Side-chain preferences of a minibinder modelled against Prophage PssSM-02

The starting design was a 72-residue minibinder that lay with its second helix across the helices and strands of its target, a protein from Prophage PssSM-02. None of the binders described here was made or assayed, and all structures and outcomes are computed predictions.

Target sequence: MKATDTSEFINSLNAGVFAQQVGRALSDVAAGVVEYSKQGQVTLTFKLKQIGQSQQVAVTHTLDYVQPTKRGKKREDTTLDTPLYVTANGLELFQTDPTAQLFTREDAPVKAREV

Starting design: SNEEELRNQPVIIRVPLYRPPGPKGDPEVKRERMRDLVRQAQRAIEEQIPIIIDYYFEGRKVVIEIELVDNQ

Co-folded model of the target and the binder:
């Protein structure tokens, strides 16, 4: 199995919304740190679990951040699951071998398979 | 064993924010430092994702924590 493409992995989570939220959280926290001279934090959590006995993995991804504000701190978290396939190219949103489907479907009449 | 211990511990990534030197309130300096910080954090995340995926096990919990620190 080839190493998973990091950029594709991040962008596959929740249809790209996770990556957008991470970028926004980093910018907001950094702005608060500079503006108020207070410490901030961004935490990413990933949990991977096989879905049944399939070739799919449920990726539980959490974004948790602490943003400095004028009055103190703002804290938010978001947790979601995204299923990915385990492929020869690593974790991917879709199965990557389309030729495998052509073998099993195109030439199998129902009558020949039944009996 | 060290393999079982590594498997059960969260992965923590710390990204320091270096406090900019010089006068406060220069908006161009603040913008530059913010872009550099975001870039640094993104690199740290990208360096850890292959490690998390390569040590994939059913039920394993992996945590990436990015912490901004205002000094060096």
């Amino acid at each position: 199995m080839k190493a998973t493409d990091t950029s594709e992995f991040i962008n596959s989570l929740n249809a790209g919304v996770f990556a957008q939220q991470v970028g926004r959280a980093l910018s907001d926290v950094a702005a608060g740190v500079v503006e108020y001279s207070k410490q901030g934090q961004v935490t990413l959590t990933f949990k991977l679990k096989q879905i049944g006995q399939s070739q799919q993995v449920a990726v539980t991804h959490t974004l948790d951040y602490v943003q400095p504000t004028k009055r103190g701190k703002k804290r938010e978290d978001t947790t979601l699951d995204t299923p990915l396939y385990v492929t020869a190219n690593g974790l991917e949103l879709f199965q990557t071998d389309p030729t495998a489907q052509l073998f099993t479907r195109e030439d199998a009449p129902v009558k020949a398979r039944e009996v | 064993s060290n393999e079982e211990e590594l498997r059960n511990q969260p992965v923590i990534i710390r990204v320091p924010l270096y406090r900019p030197p010089g006068p406060k309130g220069d908006p161009e300096v603040k913008r530059e430092r913010m872009r550099d910080l975001v870039r640094q954090a993104q690199r740290a995340i990208e360096e850890q994702i292959p490690i998390i995926i390569d040590y994939y096990f059913e039920g394993r919990k992996v945590v990436i924590e990015i912490e901004l620190v205002d000094n060096q």

At one end of the binder helix, K30 formed a salt bridge with target E35, while M34, L37, V38 and A41 covered target L26, A30 and A31. Further along, binder I45, I52 and Y56 met the target strand at L44, F46 and L48, respectively. Binder I49 and I53 lay against the target's N-terminal region, around F9.

1. The first candidate, Y56L, ranked far better than the start and became the running best. Near the end of the binder helix, tyrosine had touched target L48 and V57, whereas leucine settled against F46, K47 and L48. The binder shifted, bringing its P50, L68 and V69 against target T6, A30 and Q39, respectively, while its I49 left target F46. The smaller aliphatic side chain probably allowed a closer fit along the target strand.

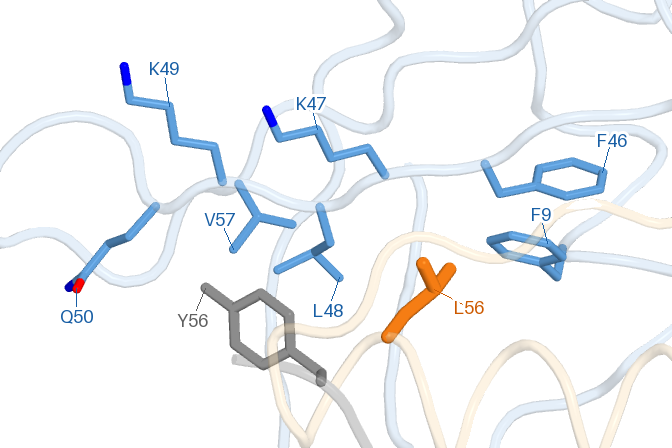
Y56L beside target F46, K47, L48 and V57, with the old side chain in gray, the new one in orange and target residues in blue. The close-ups each come from a single predicted structure, whose polar contacts are dashed; the text goes by what most predictions agree on, which may be fewer bonds.

2. R33K/I66T/D70A ranked far worse than the running best. Binder R33 and D70 had touched target V34 and V33, and I66, on the binder's second strand, had both packed against target V42 and shared a backbone hydrogen bond with it. The candidate could not be placed reliably. A small polar threonine may have weakened the strand pairing, but its effect was not separated from the others.

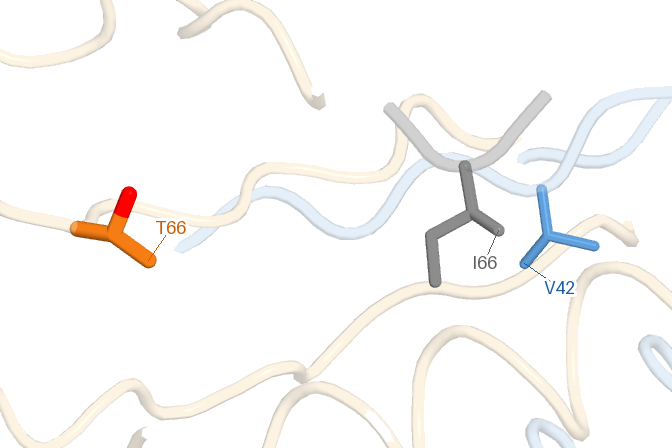
I66T near target V42, with the candidate laid onto the earlier design's pose.

3. With I49W/K61Q/I64N, the design ranked far worse. Tryptophan kept the isoleucine's contacts with target T6 and I10 and added L44 and F46, but binder positions 61 and 64 lost target T45 and L44. The binder's second strand gave up its backbone pairing, and binder V11 and I13 bonded to the target strand instead. Either the bulky ring or the polar asparagine could have prompted this rearrangement.

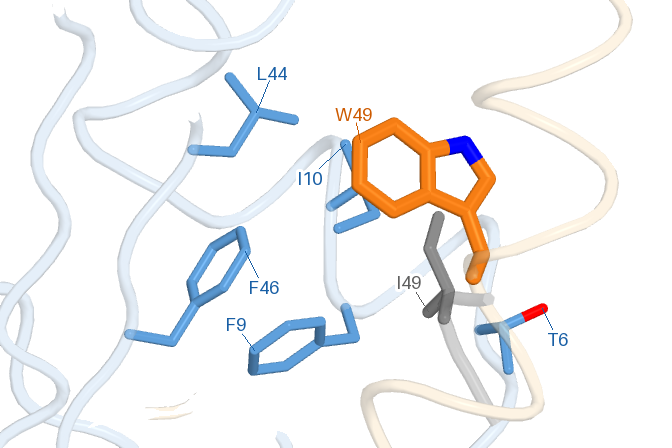
I49W among target T6, F9, I10, L44 and F46.

4. V63I left the ranking essentially unchanged and was not kept. Both valine and isoleucine rested on target T45 from the binder's second strand, so the additional carbon apparently found nothing new to cover.

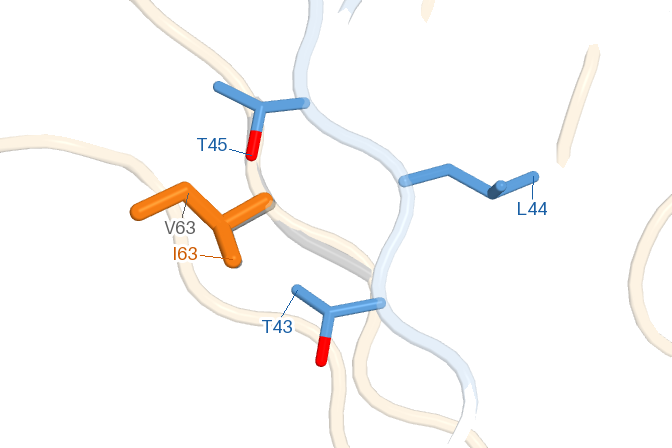
V63I alongside target T43, L44 and T45.

5. The mutation L56F ranked far worse. Phenylalanine gave up target F46 and K47 and touched L48 and V57, as the original tyrosine had. Binder F57 also lost target V86, binder D70 moved from target V33 to S37, and binder K61 gained target K47. Since phenylalanine lacks a hydroxyl, the aromatic ring itself seemed a poor fit here.

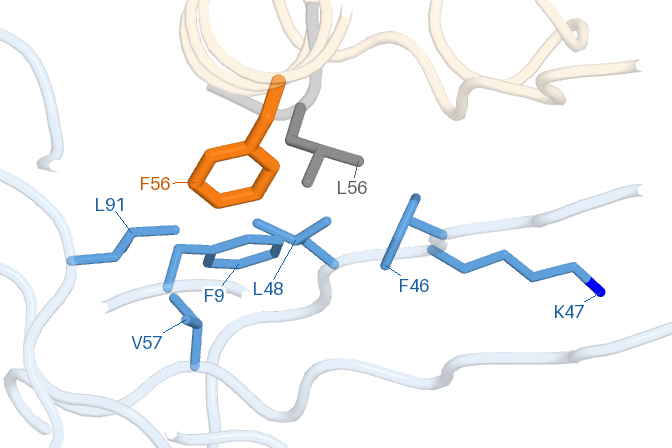
L56F with target F46, K47, L48 and V57.

6. Candidate I45T/K61F ranked far worse and yielded no dependable placement. In the running best, I45 of the binder helix had met target L44, and K61 in the following loop had met target T45. Reduced hydrophobic cover for L44 or an awkward aromatic ring in the loop might have been responsible.

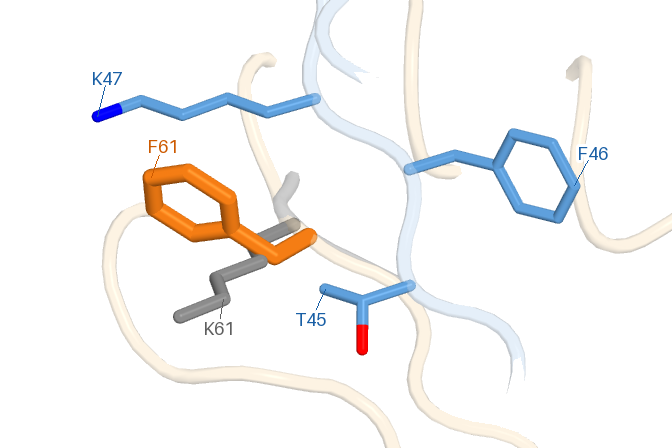
K61F near target T45, F46 and K47, with the candidate laid onto the earlier design's pose.

7. M34A/I49L/I64L ranked better, and all three mutations were carried forward. Binder A34 kept target A30 but lost the methionine's contact with A31. Binder L49 added target F9 to T6 and I10, and binder L64 now packed against target L44 while retaining the backbone hydrogen bond to it. Leucine branches farther from the backbone than isoleucine and may have reached these hydrophobic residues more easily, although no single mutation could be credited.

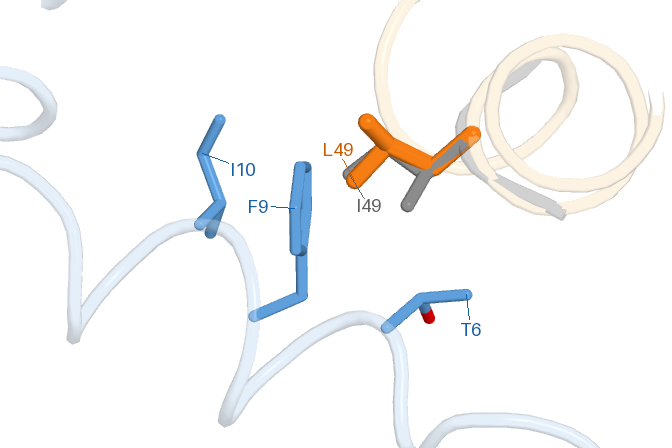
I49L against target T6, F9 and I10.

8. Against the new running best, L56I/L64I ranked worse. Binder I56 held target F46 and L48 but not K47, and binder I64 lost target L44 altogether. The pose changed, with binder V11 replacing V62 as the backbone partner of target F46. Isoleucine at position 64 had supported the pairing in earlier designs, which suggested that branching close to the backbone at position 56 contributed.

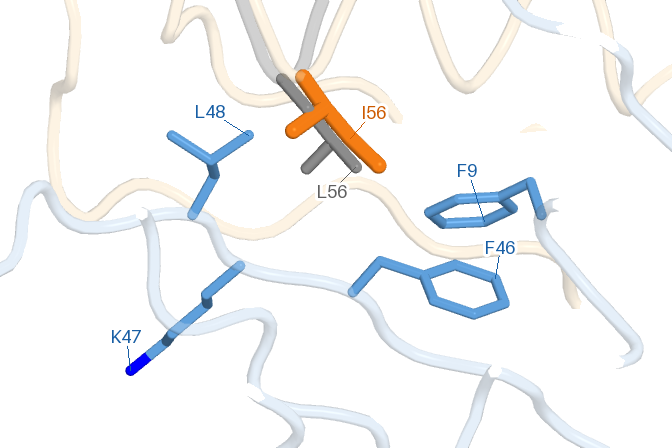
L56I beside target F9, F46, K47 and L48.

9. I45M ranked level with the running best, which therefore stood. Methionine lay against target L44 just as isoleucine had, suggesting that this helix position accepted hydrophobic side chains of more than one shape.

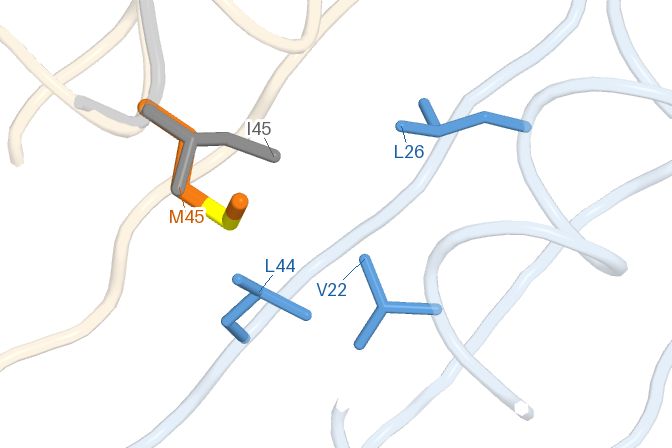
I45M with target V22, L26 and L44.

10. The reversion L56Y ranked far worse. Where leucine had touched target F46, K47 and L48, tyrosine now made no lasting contact. Its binder neighbour F57 lost target L91, although binder L49 gained target F46. The result strengthened the inference that an aromatic ring fitted poorly at position 56.

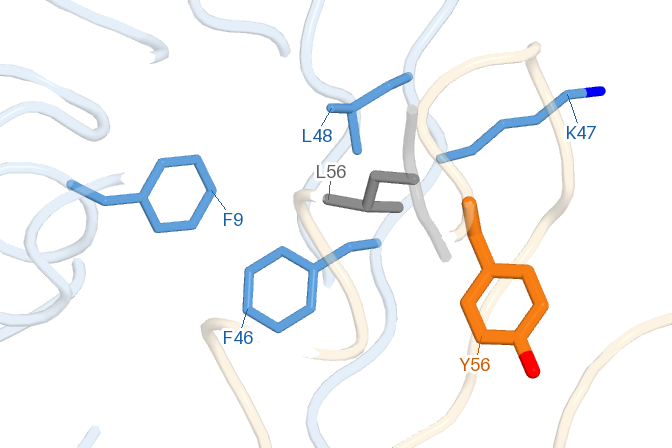
L56Y near target F9, F46, K47 and L48.

11. For E67T, the ranking stayed about the same, and glutamate was retained. On the binder's second strand, E67 had only grazed target Q39, G40 and Q41, whereas threonine packed against Q39 and hydrogen-bonded to Q41. The new bond may simply have replaced comparable bonds to water.

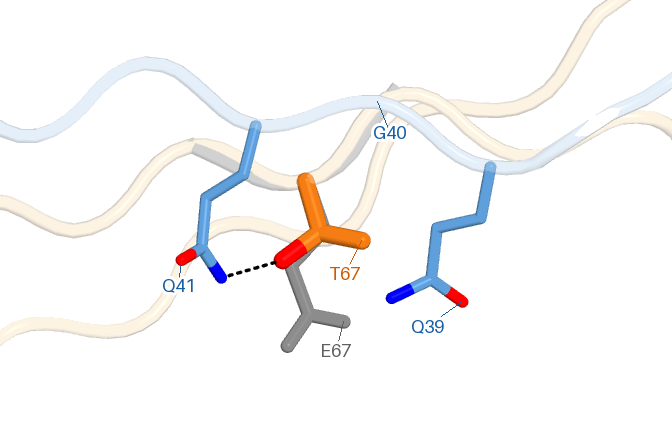
E67T alongside target Q39, G40 and Q41.

12. I52S/F57R/L68A ranked far worse. Binder I52 had covered target F46, and binder F57 had met target M1, V86 and L91. Binder L68 had rested on target V29 and A30 while its backbone bonded to G40. None of the replacements kept a stable contact, and the binder moved. Removing three large hydrophobic side chains probably cost too much packing, though their individual shares were unresolved.

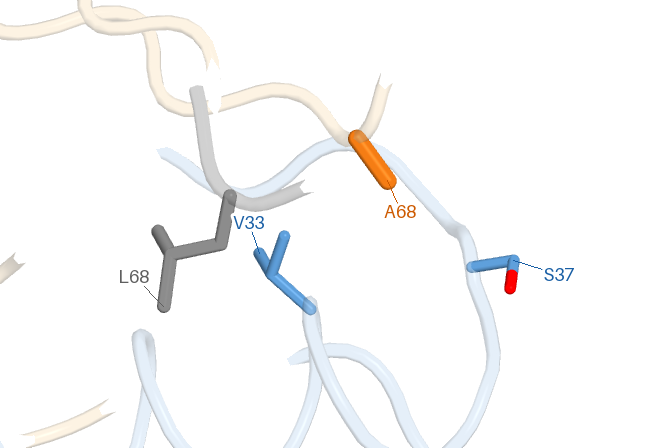
L68A with target V33 and S37, the old binder laid onto the new pose.

13. The combination V38S/V62M/L68S ranked worse. Binder S38 still touched target L26, but position 62 lost its backbone bond to target F46, and position 68 lost target V29, A30 and G40. Binder V11 and I13 again took over the strand pairing. As in the previous candidate, shortening L68 may have loosened the second strand, but that mutation was never examined alone.

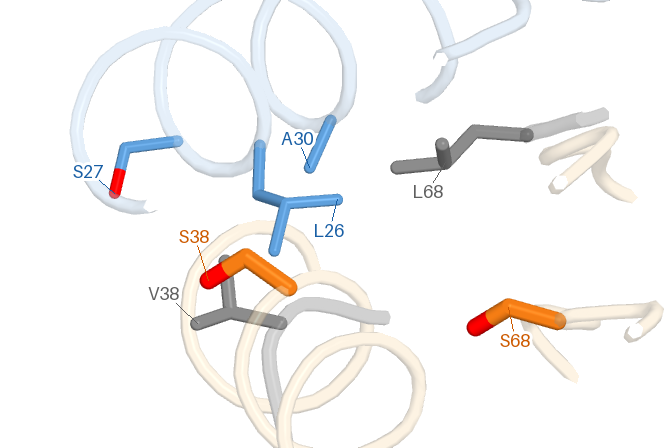
L68S and V38S with target L26, S27 and A30, the old binder laid onto the new pose.

14. V38H/A41V ranked far worse. Both binder helix positions had packed against target L26. V41 still did, whereas H38 hydrogen-bonded to target S27 instead. Binder I45 also reached L26, and binder L68 lost target A30. Larger side chains plausibly crowded the meeting of the two helices, at a cost that the hydrogen bond did not repay.

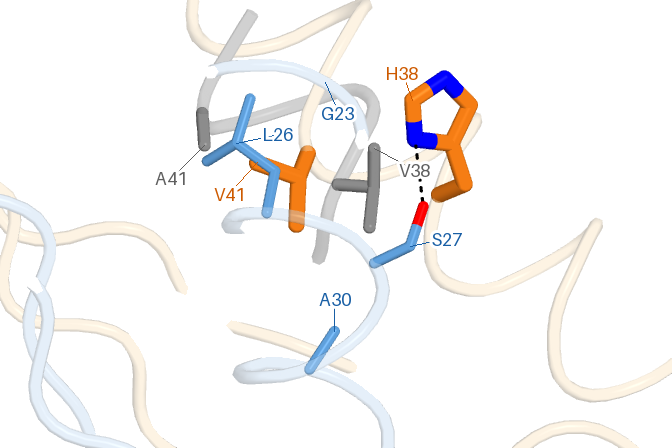
V38H and A41V facing target G23, L26, S27 and A30.

15. A41V/L56E also ranked far worse, and its position on the target was uncertain. Binder A41 had sat against target L26, and binder L56 against target F46, K47 and L48. Despite the nearby lysine, glutamate probably suited that largely hydrophobic patch poorly, although valine at position 41 could have contributed.

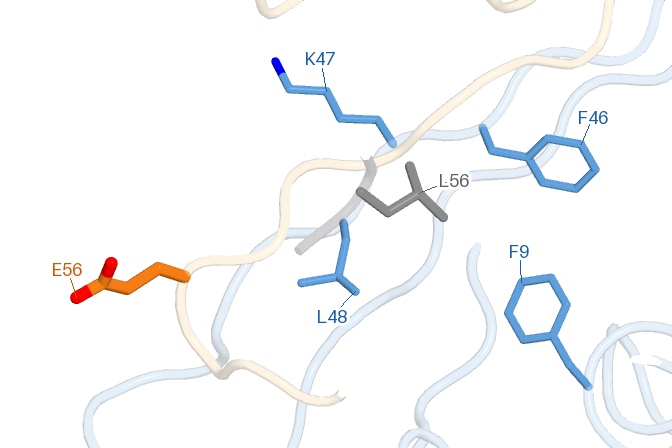
L56E near target F9, F46, K47 and L48, with the candidate laid onto the earlier design's pose.

16. R33Q/V69H ranked better and became the running best. Binder R33 had packed against target V34, which glutamine only brushed, while histidine kept the valine's contact with target Q39. Binder R19, in a loop, now lay against target V34 and hydrogen-bonded to its backbone. The shorter, neutral glutamine may have made room for R19, but the two mutations were not tried separately.

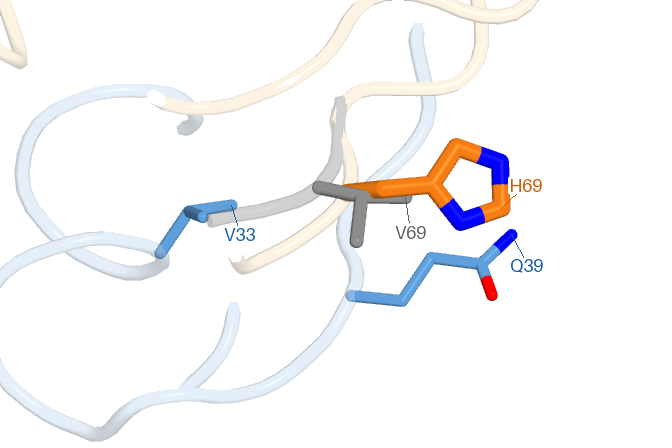
V69H beside target V33 and Q39.

17. With P50A/E65D/E67D, the candidate ranked far worse. Alanine retained only a trace of the proline's contact with target T6, and the aspartates lost the glutamates' glancing contacts along target Q39 to T43. The binder shifted, its V11 replacing V62 opposite target F46 and its L49 leaving target F9. Aspartate's low propensity for strands might explain more than the loss of such light contacts.

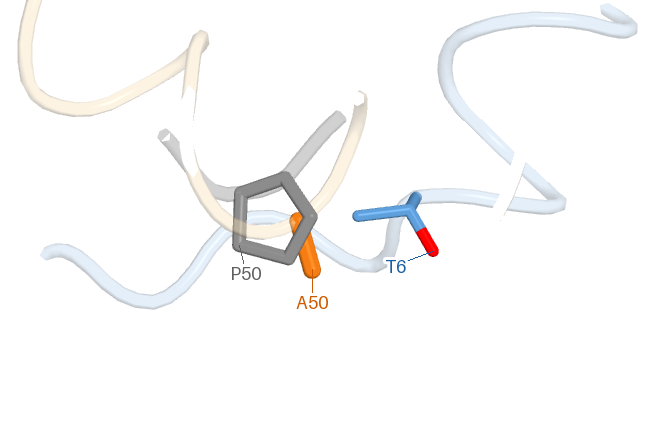
P50A next to target T6.

18. L64H ranked worse. Leucine had both packed against target L44 and bonded to its backbone, and histidine did neither. Binder V62 also lost its pairing, while binder R7 and V11 formed backbone bonds with target L48 and F46. One mutation was thus enough to change the pose, suggesting that an aliphatic side chain here helped seat the second strand.

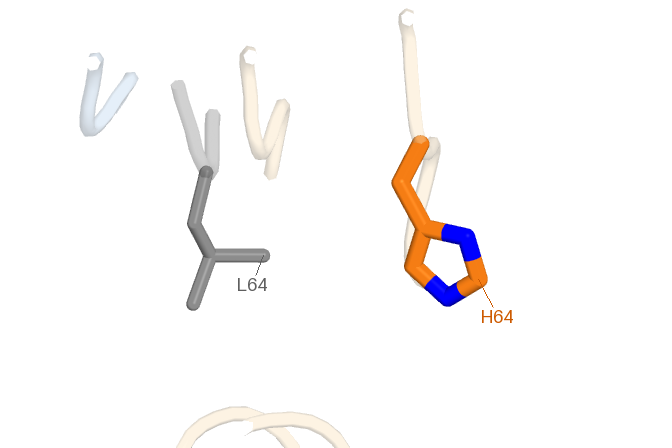
L64H, with the old binder laid onto the new pose and no target residue close enough to be drawn.

19. I51V/I53L/K61E ranked on a par with the running best and was not adopted. Binder position 51 had no persistent target contact with either residue, and L53 preserved the contacts with target T4 and F9. Binder E61 kept target T45 and added K47, while binder F57 lost target V86. These changes were either minor or offset one another.

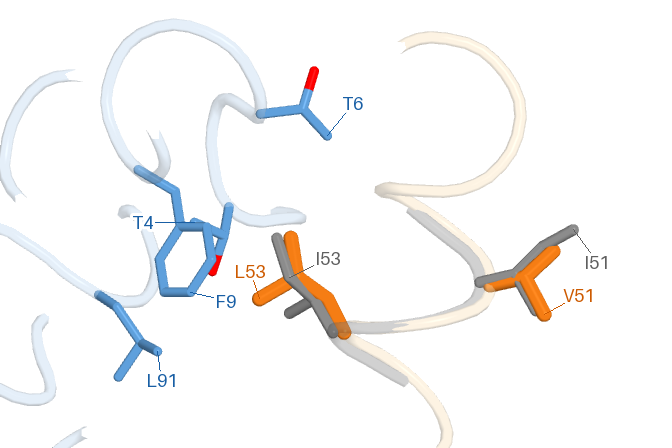
I53L and I51V with target T4, T6, F9 and L91.

The best design overall was candidate 16, which carried R33Q/M34A/I49L/Y56L/I64L/V69H. It ranked far better than the start, and its interface was predicted with confidence.

Final design: SNEEELRNQPVIIRVPLYRPPGPKGDPEVKREQARDLVRQAQRAIEEQLPIIIDYLFEGRKVVLEIELHDNQ

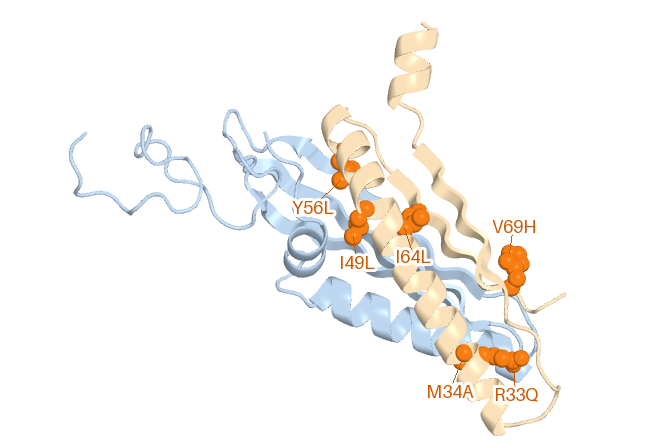
The final complex, with the target in pale blue, the binder in pale orange and side chains that differ from the start as orange spheres.

Taken together, the predictions favored a binder with a hydrophobic helix face and a strand whose positions 62, 64, 66 and 68 paired with the backbone of target F46, L44, V42 and G40. The clearest preference was for leucine at binder position 56, against target F46, K47 and L48. Leucine was also preferred to histidine at position 64. Evidence from combined mutations supported binder L49 at target F9, hydrophobic residues at binder positions 45, 52, 57 and 68, and compact ones at 38 and 41 opposite target L26. Binder Q33 and H69 were favored as a pair, with R19 reaching target V34.

The predictions disfavored aromatic rings at binder position 56 and, less separably, polar replacements in the hydrophobic face or added bulk against target L26. Every candidate in which the segment around binder V11 displaced the second strand ranked worse or far worse. Conservative hydrophobic exchanges at binder positions 45, 53 and 63 were tolerated, but an added side-chain hydrogen bond did not by itself ensure better predicted binding.